Biochemist: The target is a cupin domain-containing protein from Pseudomonadota: MNNHSEKFCISRAKNATFENDQFRTWLSARDLGLATATNGAFGAQVTRAKELGHSTGKHYHEMTFQMIYVLNGWVKFWYENEGEFLLEKGDFVYHPPTAAHDLLDYSADVELLEVYSPSSPETIDV

The starting nanobody, numbered sequentially, is: EVQLQASGGGFVQPGGSLRLSCAASGYTGSIGIIGWFRQAPGKEREFVSAISLGRSGRTYYADSVKGRFTISRDNSKNTVYLQMNSLRAEDTATYYCAPLREGILGGLFPLGDYWGQGTQVTVSS

In silico complex, binder last:
């Protein structure tokens, strides 16, 4: 009988593949294996954009934690009660999970690390 | 181990309707979203519709099926339904259901590579 346990996890960039977003066809993502390793407690992925000229619309997530770190390029976000921010390579943002946000714009070479808990958050449009 | 089984396909004339079912068995507490996909012979599998199993019940539709297909769920039965109305010849395909995850930018991505047996929908006069 196997018990649930968290596992050691490495995701190697050298051989990584990006999967196409099935709904927002302008996104792709590389899963980092964290959801599996933590039995759904946390999720993580690297996200890229495939075409310019899109936005997400205002929304928030029912989650306990989320963060974004810019690995490449730049991204512009709107955050409820804070305003609009341009984030560049090396920048980090944490926003309270129930506050709304909107991805407004991004560079063609944008890459974002996203980390969140739980690994399957509810998304609420505003 | 979670298993998703698609059923309810059949032969129907253009303009007709079918309702597909996706029944989940085993552990379902970690599945947040169930999606429907279809694949016609010689074509790549494409997204059709999805529904969140959480409190929101948020639904997603490919543009090609909006207004004709409706996804719904019955969490007490661990079952998701796809009501397909105004069917067309181009809807002919094998239909599959699969678990999905959502990133915080709202993307939908398959969980794993297992695609079970599908259910065939054939729309022809």
């Amino acid at each position: 009988m196997n018990n649930h346990s968290e596992k050691f996890c490495i995701s190697r960039a050298k051989n990584a593949t990006f999967e196409n977003d099935q709904f927002r066809t302008w996104l792709s993502a590389r899963d980092l294996g964290l959801a599996t390793a933590t039995n759904g407690a946390f999720g993580a992925q690297v996200t890229r954009a495939k075409e310019l000229g899109h936005s997400t619309g205002k929304h928030y997530h029912e989650m306990t934690f989320q963060m974004i770190y810019v690995l490449n390029g730049w991204v512009k976000f709107w955050y409820e009660n804070e305003g609009e921010f341009l984030l560049e390579k090396g920048d980090f943002v944490y926003h309270p999970p129930t506050a709304a946000h909107d991805l407004l714009d991004y560079s063609a070479d944008v890459e974002l690390l996203e980390v969140y808990s739980p690994s399957s958050p509810e998304t609420i449009d505003v | 181990e979670v298993q998703l089984q698609a059923s309810g396909g059949g032969f129907v004339q253009p303009g007709g309707s079918l309702r597909l079912s996706c029944a989940a068995s085993g552990y379902t507490g970690s599945i947040g979203i169930i999606g429907w996909f279809r694949q016609a012979p010689g074509k790549e599998r494409e997204f059709v519709s999805a529904i969140s199993l959480g409190r929101s019940g948020r639904t997603y539709y490919a543009d090609s099926v909006k207004g004709r297909f409706t996804i719904s769920r019955d969490n007490s039965k661990n079952t998701v339904y796809l009501q397909m109305n105004s069917l067309r010849a181009e809807d002919t395909a094998t239909y599959y259901c699969a678990p999905l995850r959502e990133g915080i930018l709202g993307g939908l991505f398959p969980l794993g590579d297992y695609w079970g047996q599908g259910t065939q929908v054939t729309v022809s006069s």

Structural biologist: Every structure and binding effect here is computed, not measured.

Biochemist: The first candidate changes the binder's Gly32 to Asn and Arg101 to Met. Gly32, in CDR1, grazes target Ser120; Arg101, in CDR3, salt-bridges target Asp31. Will binding be less tight?

Structural biologist: Yes, it is predicted to be. No reliable pose emerges, and either mutation could be responsible.

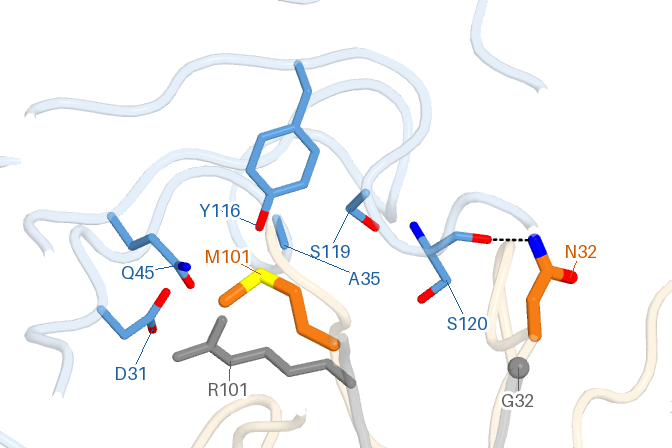
Gly32 to Asn and Arg101 to Met near target Asp31 and Ser120, with old side chains gray, new ones orange and target residues blue. These views use one predicted model apiece and draw its polar contacts as dashes; the text follows the consensus of the predictions, so the two can differ.

Biochemist: Next come Arg55 to Ser and Leu108 to Phe. Arg55, in CDR2, salt-bridges target Glu62; Leu108, in CDR3, lies against target Phe23 and makes backbone hydrogen bonds to Asp21 and Gln22. Does this bind less well?

Structural biologist: Yes, less well in the prediction. The pose is uncertain, so the contacts offer no explanation.

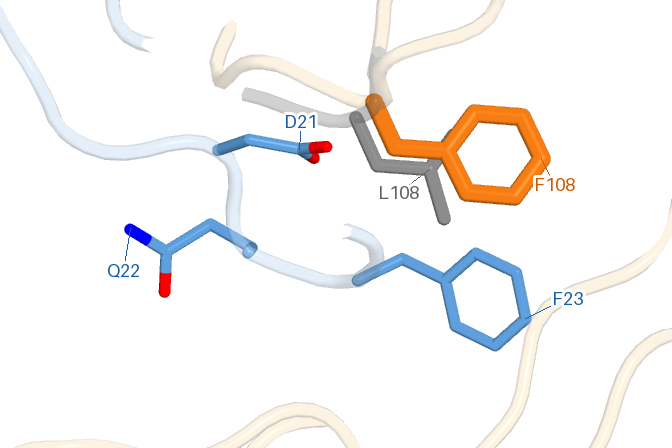
Leu108 to Phe beside target Asp21, Gln22 and Phe23.

Biochemist: Take Ser30 to Ile and Glu102 to Ile. Ser30 skims target Ser120, and Glu102 hydrogen-bonds to target Thr123. I claim this binds better. Agree?

Structural biologist: Agreed, it is predicted to, and both mutations are kept. Ile30 rests against target Asn39 and Gly40, while Ile102 pairs backbones with target Ser119. Added nonpolar contact may help, as may removing an acid near an acidic surface.

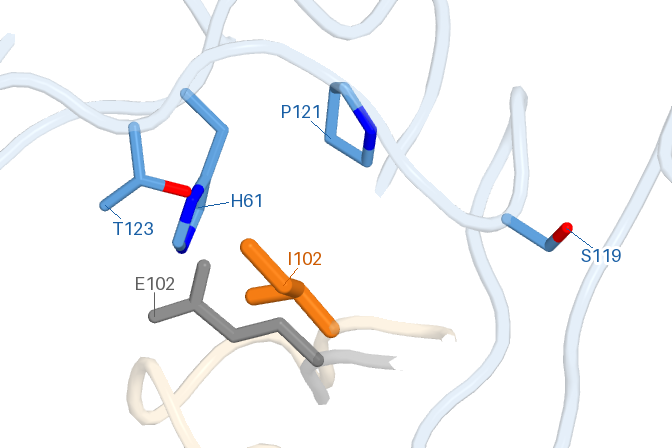
Glu102 to Ile near target Ser119, Pro121 and Thr123.

Biochemist: With Ile30 to Arg and Leu108 to Arg, replacing the side chains against target Asn39 and Phe23 respectively, how does binding compare with the best design so far?

Structural biologist: It is predicted to be far worse, with no dependable pose. Long, charged side chains may suit these packing sites poorly.

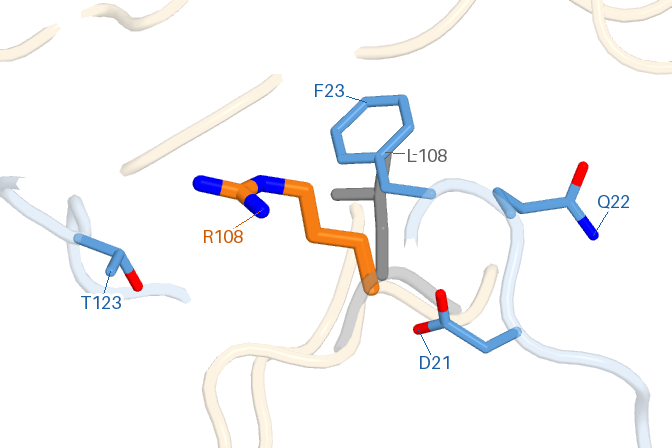
Leu108 to Arg near target Gln22 and Phe23.

Biochemist: Consider Leu100 to Pro and Arg101 to Gly. Leu100 brushes target Ser120; Arg101 bonds to target Asp31, Gln45 and Tyr116. Does this outperform the best design so far?

Structural biologist: No, they are modelled as performing alike, so neither mutation stays. Gly101 makes no lasting contact, but the backbones of Pro100 and Gly32 bond to target Ser120. That may offset the lost salt bridge.

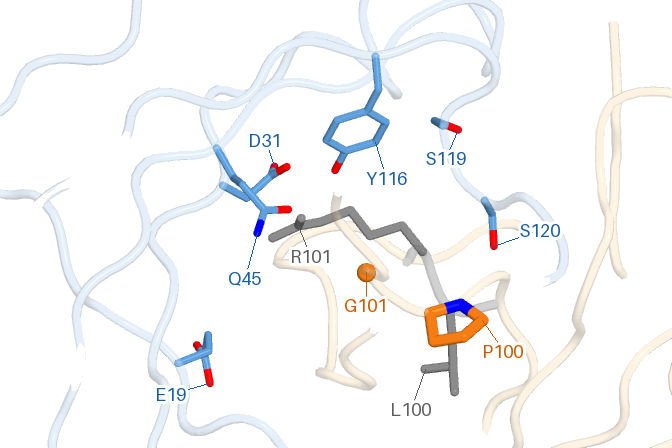
Leu100 to Pro and Arg101 to Gly near target Asp31, Gln45 and Ser120.

Biochemist: What happens with Arg55 to Ser, Ile104 to Ser and Leu105 to Phe? Arg55 pairs with target Glu62, Ile104 nestles among target Met63, Ile68 and Tyr116, and Leu105 meets target Leu27, Phe77 and Leu103.

Structural biologist: Predicted binding falls sharply, leaving no trustworthy pose. Shrinking one hydrophobic anchor while enlarging its neighbor may spoil CDR3's fit.

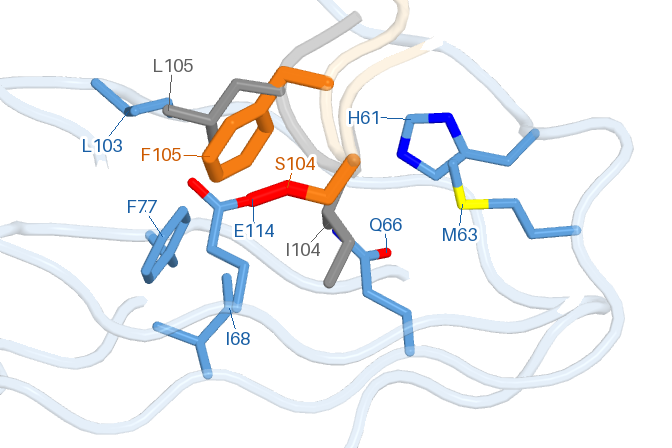
Ile104 to Ser and Leu105 to Phe among target Ile68, Phe77 and Leu103.

Biochemist: Now Leu53 to Lys and Leu108 to Gln. Leu53 hardly reaches target Glu122, while Leu108 leans on target Phe23. Is the target held less tightly?

Structural biologist: Yes, far less tightly by prediction, and the placement is unresolved. Aromatic, charged and polar replacements for Leu108 have all accompanied losses, suggesting leucine fits well, though none comes alone.

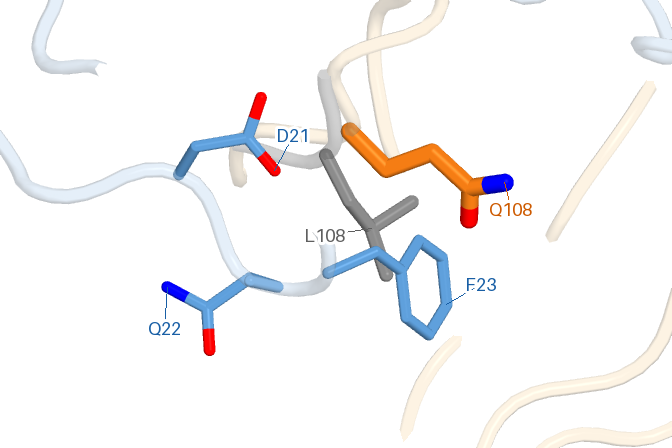
Leu108 to Gln beside target Gln22 and Phe23.

Biochemist: Then there are Ser56 to Glu and Phe109 to Trp. Ser56 hydrogen-bonds to target Glu122; Phe109 covers target Asn20, Asp21 and Ala29. Does this bind less well?

Structural biologist: No, it is predicted to bind better, and both carry forward. Glu56 lies along target Glu122 and Ile124, bonding to Glu122 through its backbone. Trp109 reaches target Gln45 and hydrogen-bonds to the target's Glu19 backbone. A ring with a donor plausibly suits this polar patch, though either mutation could supply the gain.

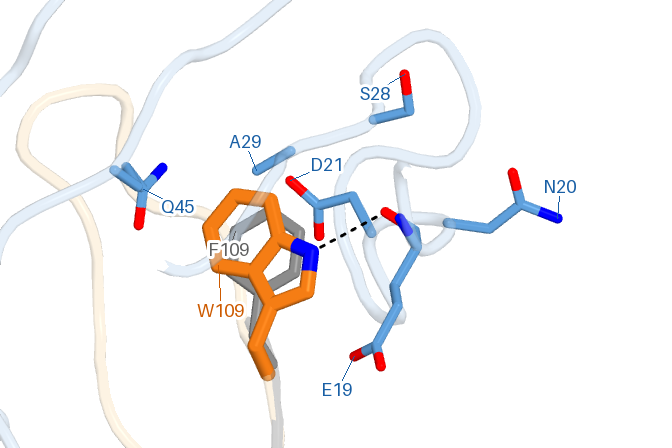
Phe109 to Trp near target Glu19, Asp21 and Gln45.

Biochemist: Take Ile33 to Tyr, Ile102 to Leu and Trp109 to Val, whose current side chains or backbones meet target Ser120, Ser119 and Asp21 respectively. I claim better binding. Agree?

Structural biologist: I disagree; the prediction is far worse, without a credible pose. Valine probably cannot cover the ring's footprint, but the other mutations may contribute.

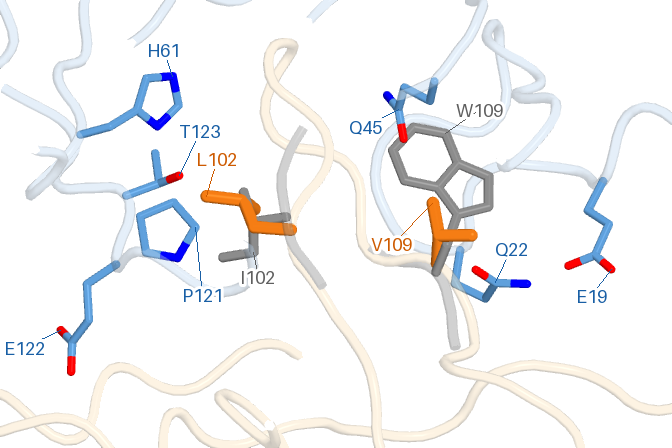
Ile102 to Leu and Trp109 to Val near target Glu19, Gln45 and Pro121.

Biochemist: Next are Tyr27 to Trp, Ile102 to Val and Ile104 to Tyr. Tyr27 touches target His4, Ile102 pairs with target Ser119, and Ile104 sits against target Met63 and Tyr116, among others. How does this compare?

Structural biologist: Computed binding is comparable, and nothing is adopted. Trp27 has no stable contact, and Val102 keeps the pairing. Tyr104 retains backbone bonds to target His59, His61, His101 and Glu114, while trading Met63 and Tyr116 for packing against Phe77 and His101. The pocket apparently can accommodate a ring.

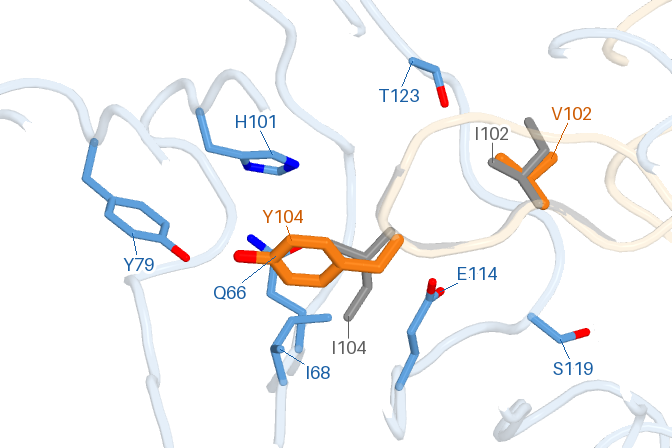
Ile102 to Val and Ile104 to Tyr near target Ile68, His101 and Ser119.

Biochemist: What about Gly32 to Ser and Ile104 to Phe? Gly32's backbone bonds to target Ser120, and Ile104 fills that pocket. Does this outperform the best design so far?

Structural biologist: No, it is expected to underperform badly, and no convincing pose appears. Since tyrosine is tolerated at 104, I suspect the loss of Gly32, although the missing hydroxyl could matter.

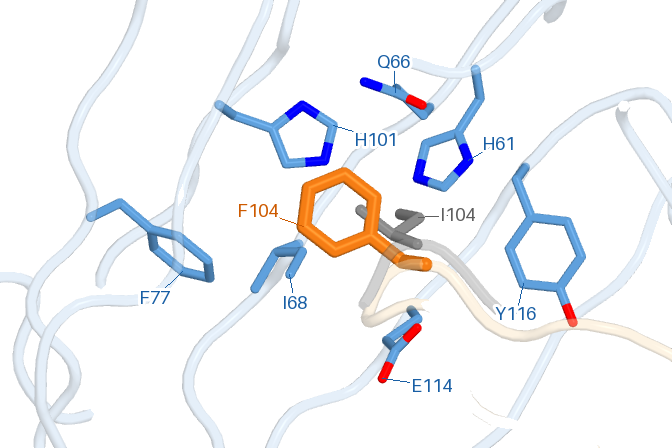
Ile104 to Phe among target Ile68, Phe77 and Tyr116.

Biochemist: What happens with Tyr27 to Leu and Arg58 to Glu? Tyr27 contacts target His4; Arg58 salt-bridges target Asp125 and bonds to the target's Thr123 backbone.

Structural biologist: Predicted binding goes down. Leu27 has no steady partner, Glu58 only grazes target His59 and Tyr60, and binder Ser52 loses its bond to target Glu122. Reversing the charge beside an aspartate is the likely cause.

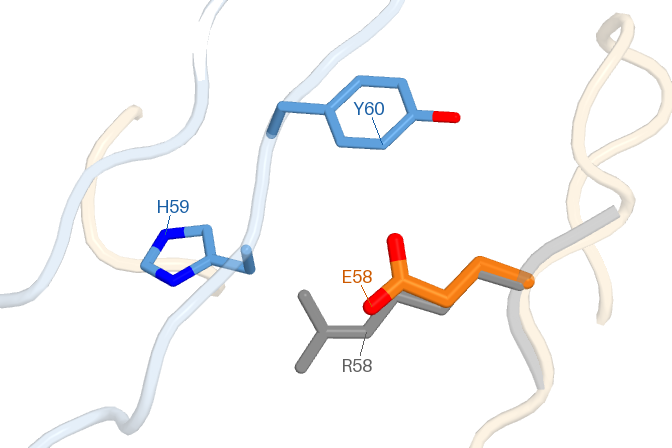
Arg58 to Glu near target His59 and Tyr60, with the old binder overlaid on the new pose.

Biochemist: Now Gly32 to Asp and Gly103 to Asn. Gly32 bonds to target Ser120, while Gly103 lightly contacts target Gln45, Glu114 and Tyr116. Will binding be less tight?

Structural biologist: Yes, much less tight in the model, which cannot place the binder reliably. These glycines may occupy spots too cramped for side chains.

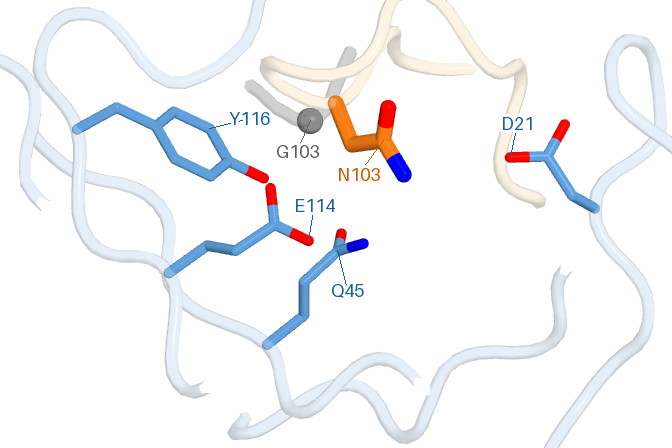
Gly103 to Asn near target Gln45, Glu114 and Tyr116.

Biochemist: Another candidate has Gly32 to Ala, Gly103 to Glu and Gly106 to Pro. The first two adjoin target Ser120 and Glu114; Gly106 skims target Arg24 and His59. Does it bind less well?

Structural biologist: Yes, far less well by prediction, again with an unsettled pose. Glu103 might be repelled by target Glu114, and proline could distort the loop.

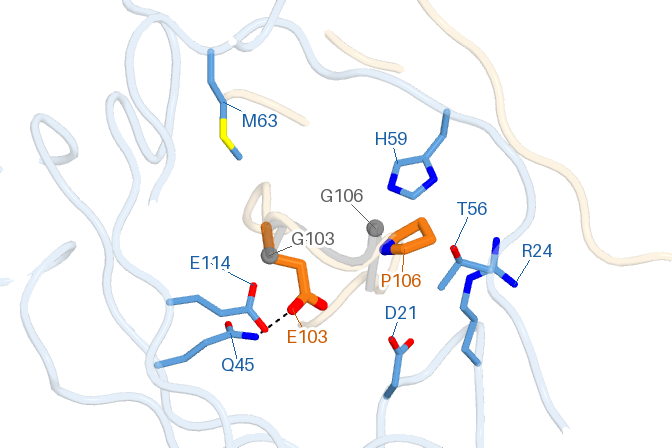
Gly103 to Glu and Gly106 to Pro near target Arg24, His59 and Glu114.

Biochemist: Take Ile102 to Arg and Ile104 to Ser, at the pairing with target Ser119 and the pocket around target Ile68. I claim this binds better. Agree?

Structural biologist: I disagree; it is predicted to be much worse. Arg102 keeps the pairing and bonds to target Thr123. Ser104 bonds to target Glu114 but gives up packing against Met63, Gln66, Met67 and Ile68. The new hydrogen bonds probably cannot repay an underfilled pocket.

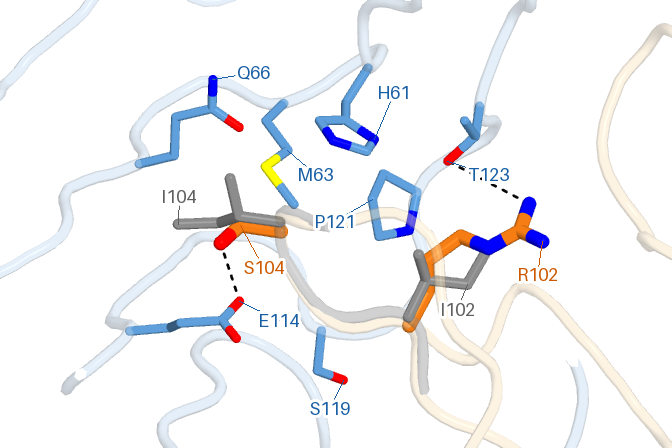
Ile102 to Arg and Ile104 to Ser near target Gln66, Glu114 and Thr123.

Biochemist: Consider Ser52 to Thr, Arg55 to Lys and Trp109 to Tyr. They currently bond to target Glu122, Glu62 and Glu19 respectively. How does this compare?

Structural biologist: It is predicted to bind better, and all three are kept. Thr52 adds packing to its bond with target Glu122. Tyr109 spreads over target Glu19, Asn20, Ser28 and Ala29 and hydrogen-bonds to Asp21. Either could explain the gain. Lys55 drops the salt bridge, which therefore seems dispensable.

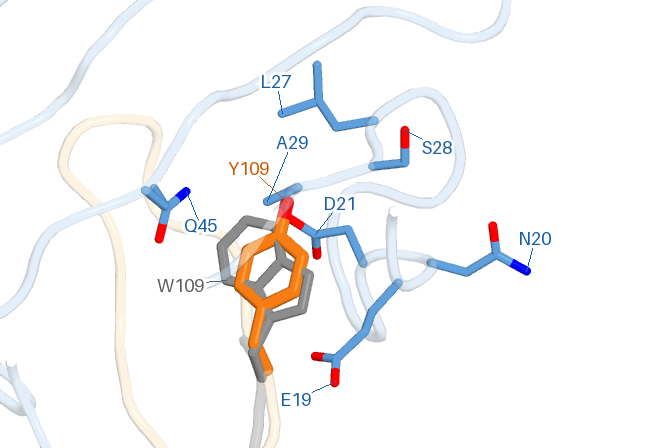
Trp109 to Tyr near target Asp21, Ser28 and Ala29.

Biochemist: Next come Ile102 to Asn and Leu105 to Ile. Ile102 meets target Ser119 and Pro121; Leu105 contacts target Leu27, Phe77 and Leu103. Does this outperform the best design so far?

Structural biologist: No, it falls far short in the prediction. Asn102 bonds to target Tyr116, Pro121 and Thr123 but loses the Ser119 pairing, and binder Gly32 releases target Ser120. Ile105 keeps leucine's partners, so I lean toward a disturbed backbone fit around 102.

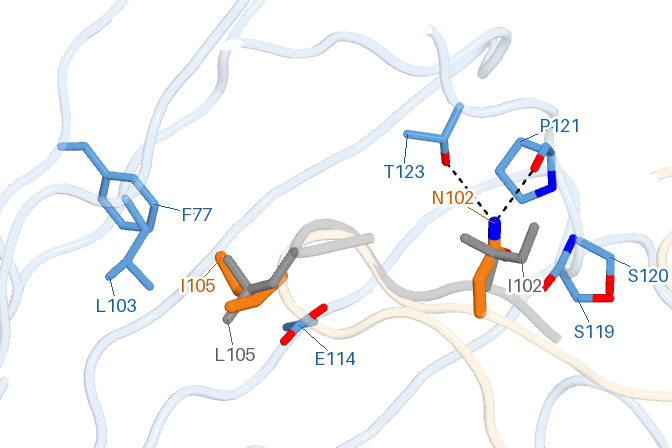
Ile102 to Asn and Leu105 to Ile near target Phe77, Ser119 and Pro121.

Biochemist: Which design is best overall?

Structural biologist: The one carrying Ile30, Thr52, Lys55, Glu56, Ile102 and Tyr109, predicted to bind far better than the start, with a confidently modelled interface: EVQLQASGGGFVQPGGSLRLSCAASGYTGIIGIIGWFRQAPGKEREFVSAITLGKEGRTYYADSVKGRFTISRDNSKNTVYLQMNSLRAEDTATYYCAPLRIGILGGLYPLGDYWGQGTQVTVSS

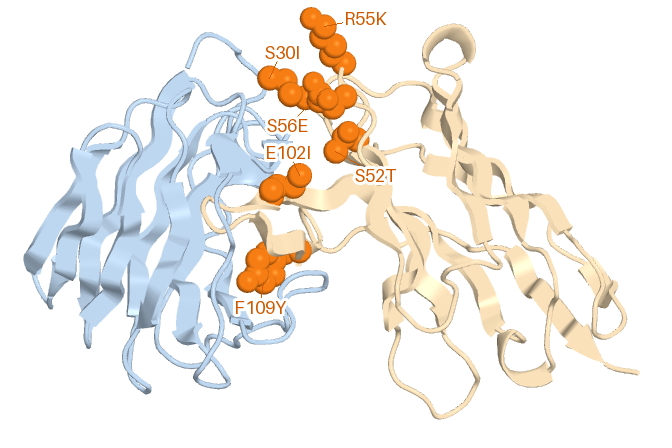
The final complex, with the target pale blue, the binder pale orange and side chains differing from the start as orange spheres.

Biochemist: What does this target want from a binder?

Structural biologist: The predictions favor a CDR3 with a sizeable pocket-filling residue at 104, leucines at 105 and 108, isoleucine or valine at 102, and an aromatic hydrogen-bond donor at 109. They also favor Ile30 against the target's Asn39 loop, Thr52 and the CDR2 backbone around target Glu122, and a positive charge at 58 facing target Asp125. The salt bridges from binder positions 55 and 101 look negotiable.

They disfavor replacing the binder's Gly32 or Gly103, serine at 104, an acid at 58, and polar side chains at 102 or 108. Because mutations always come in combination, each individual preference remains an inference.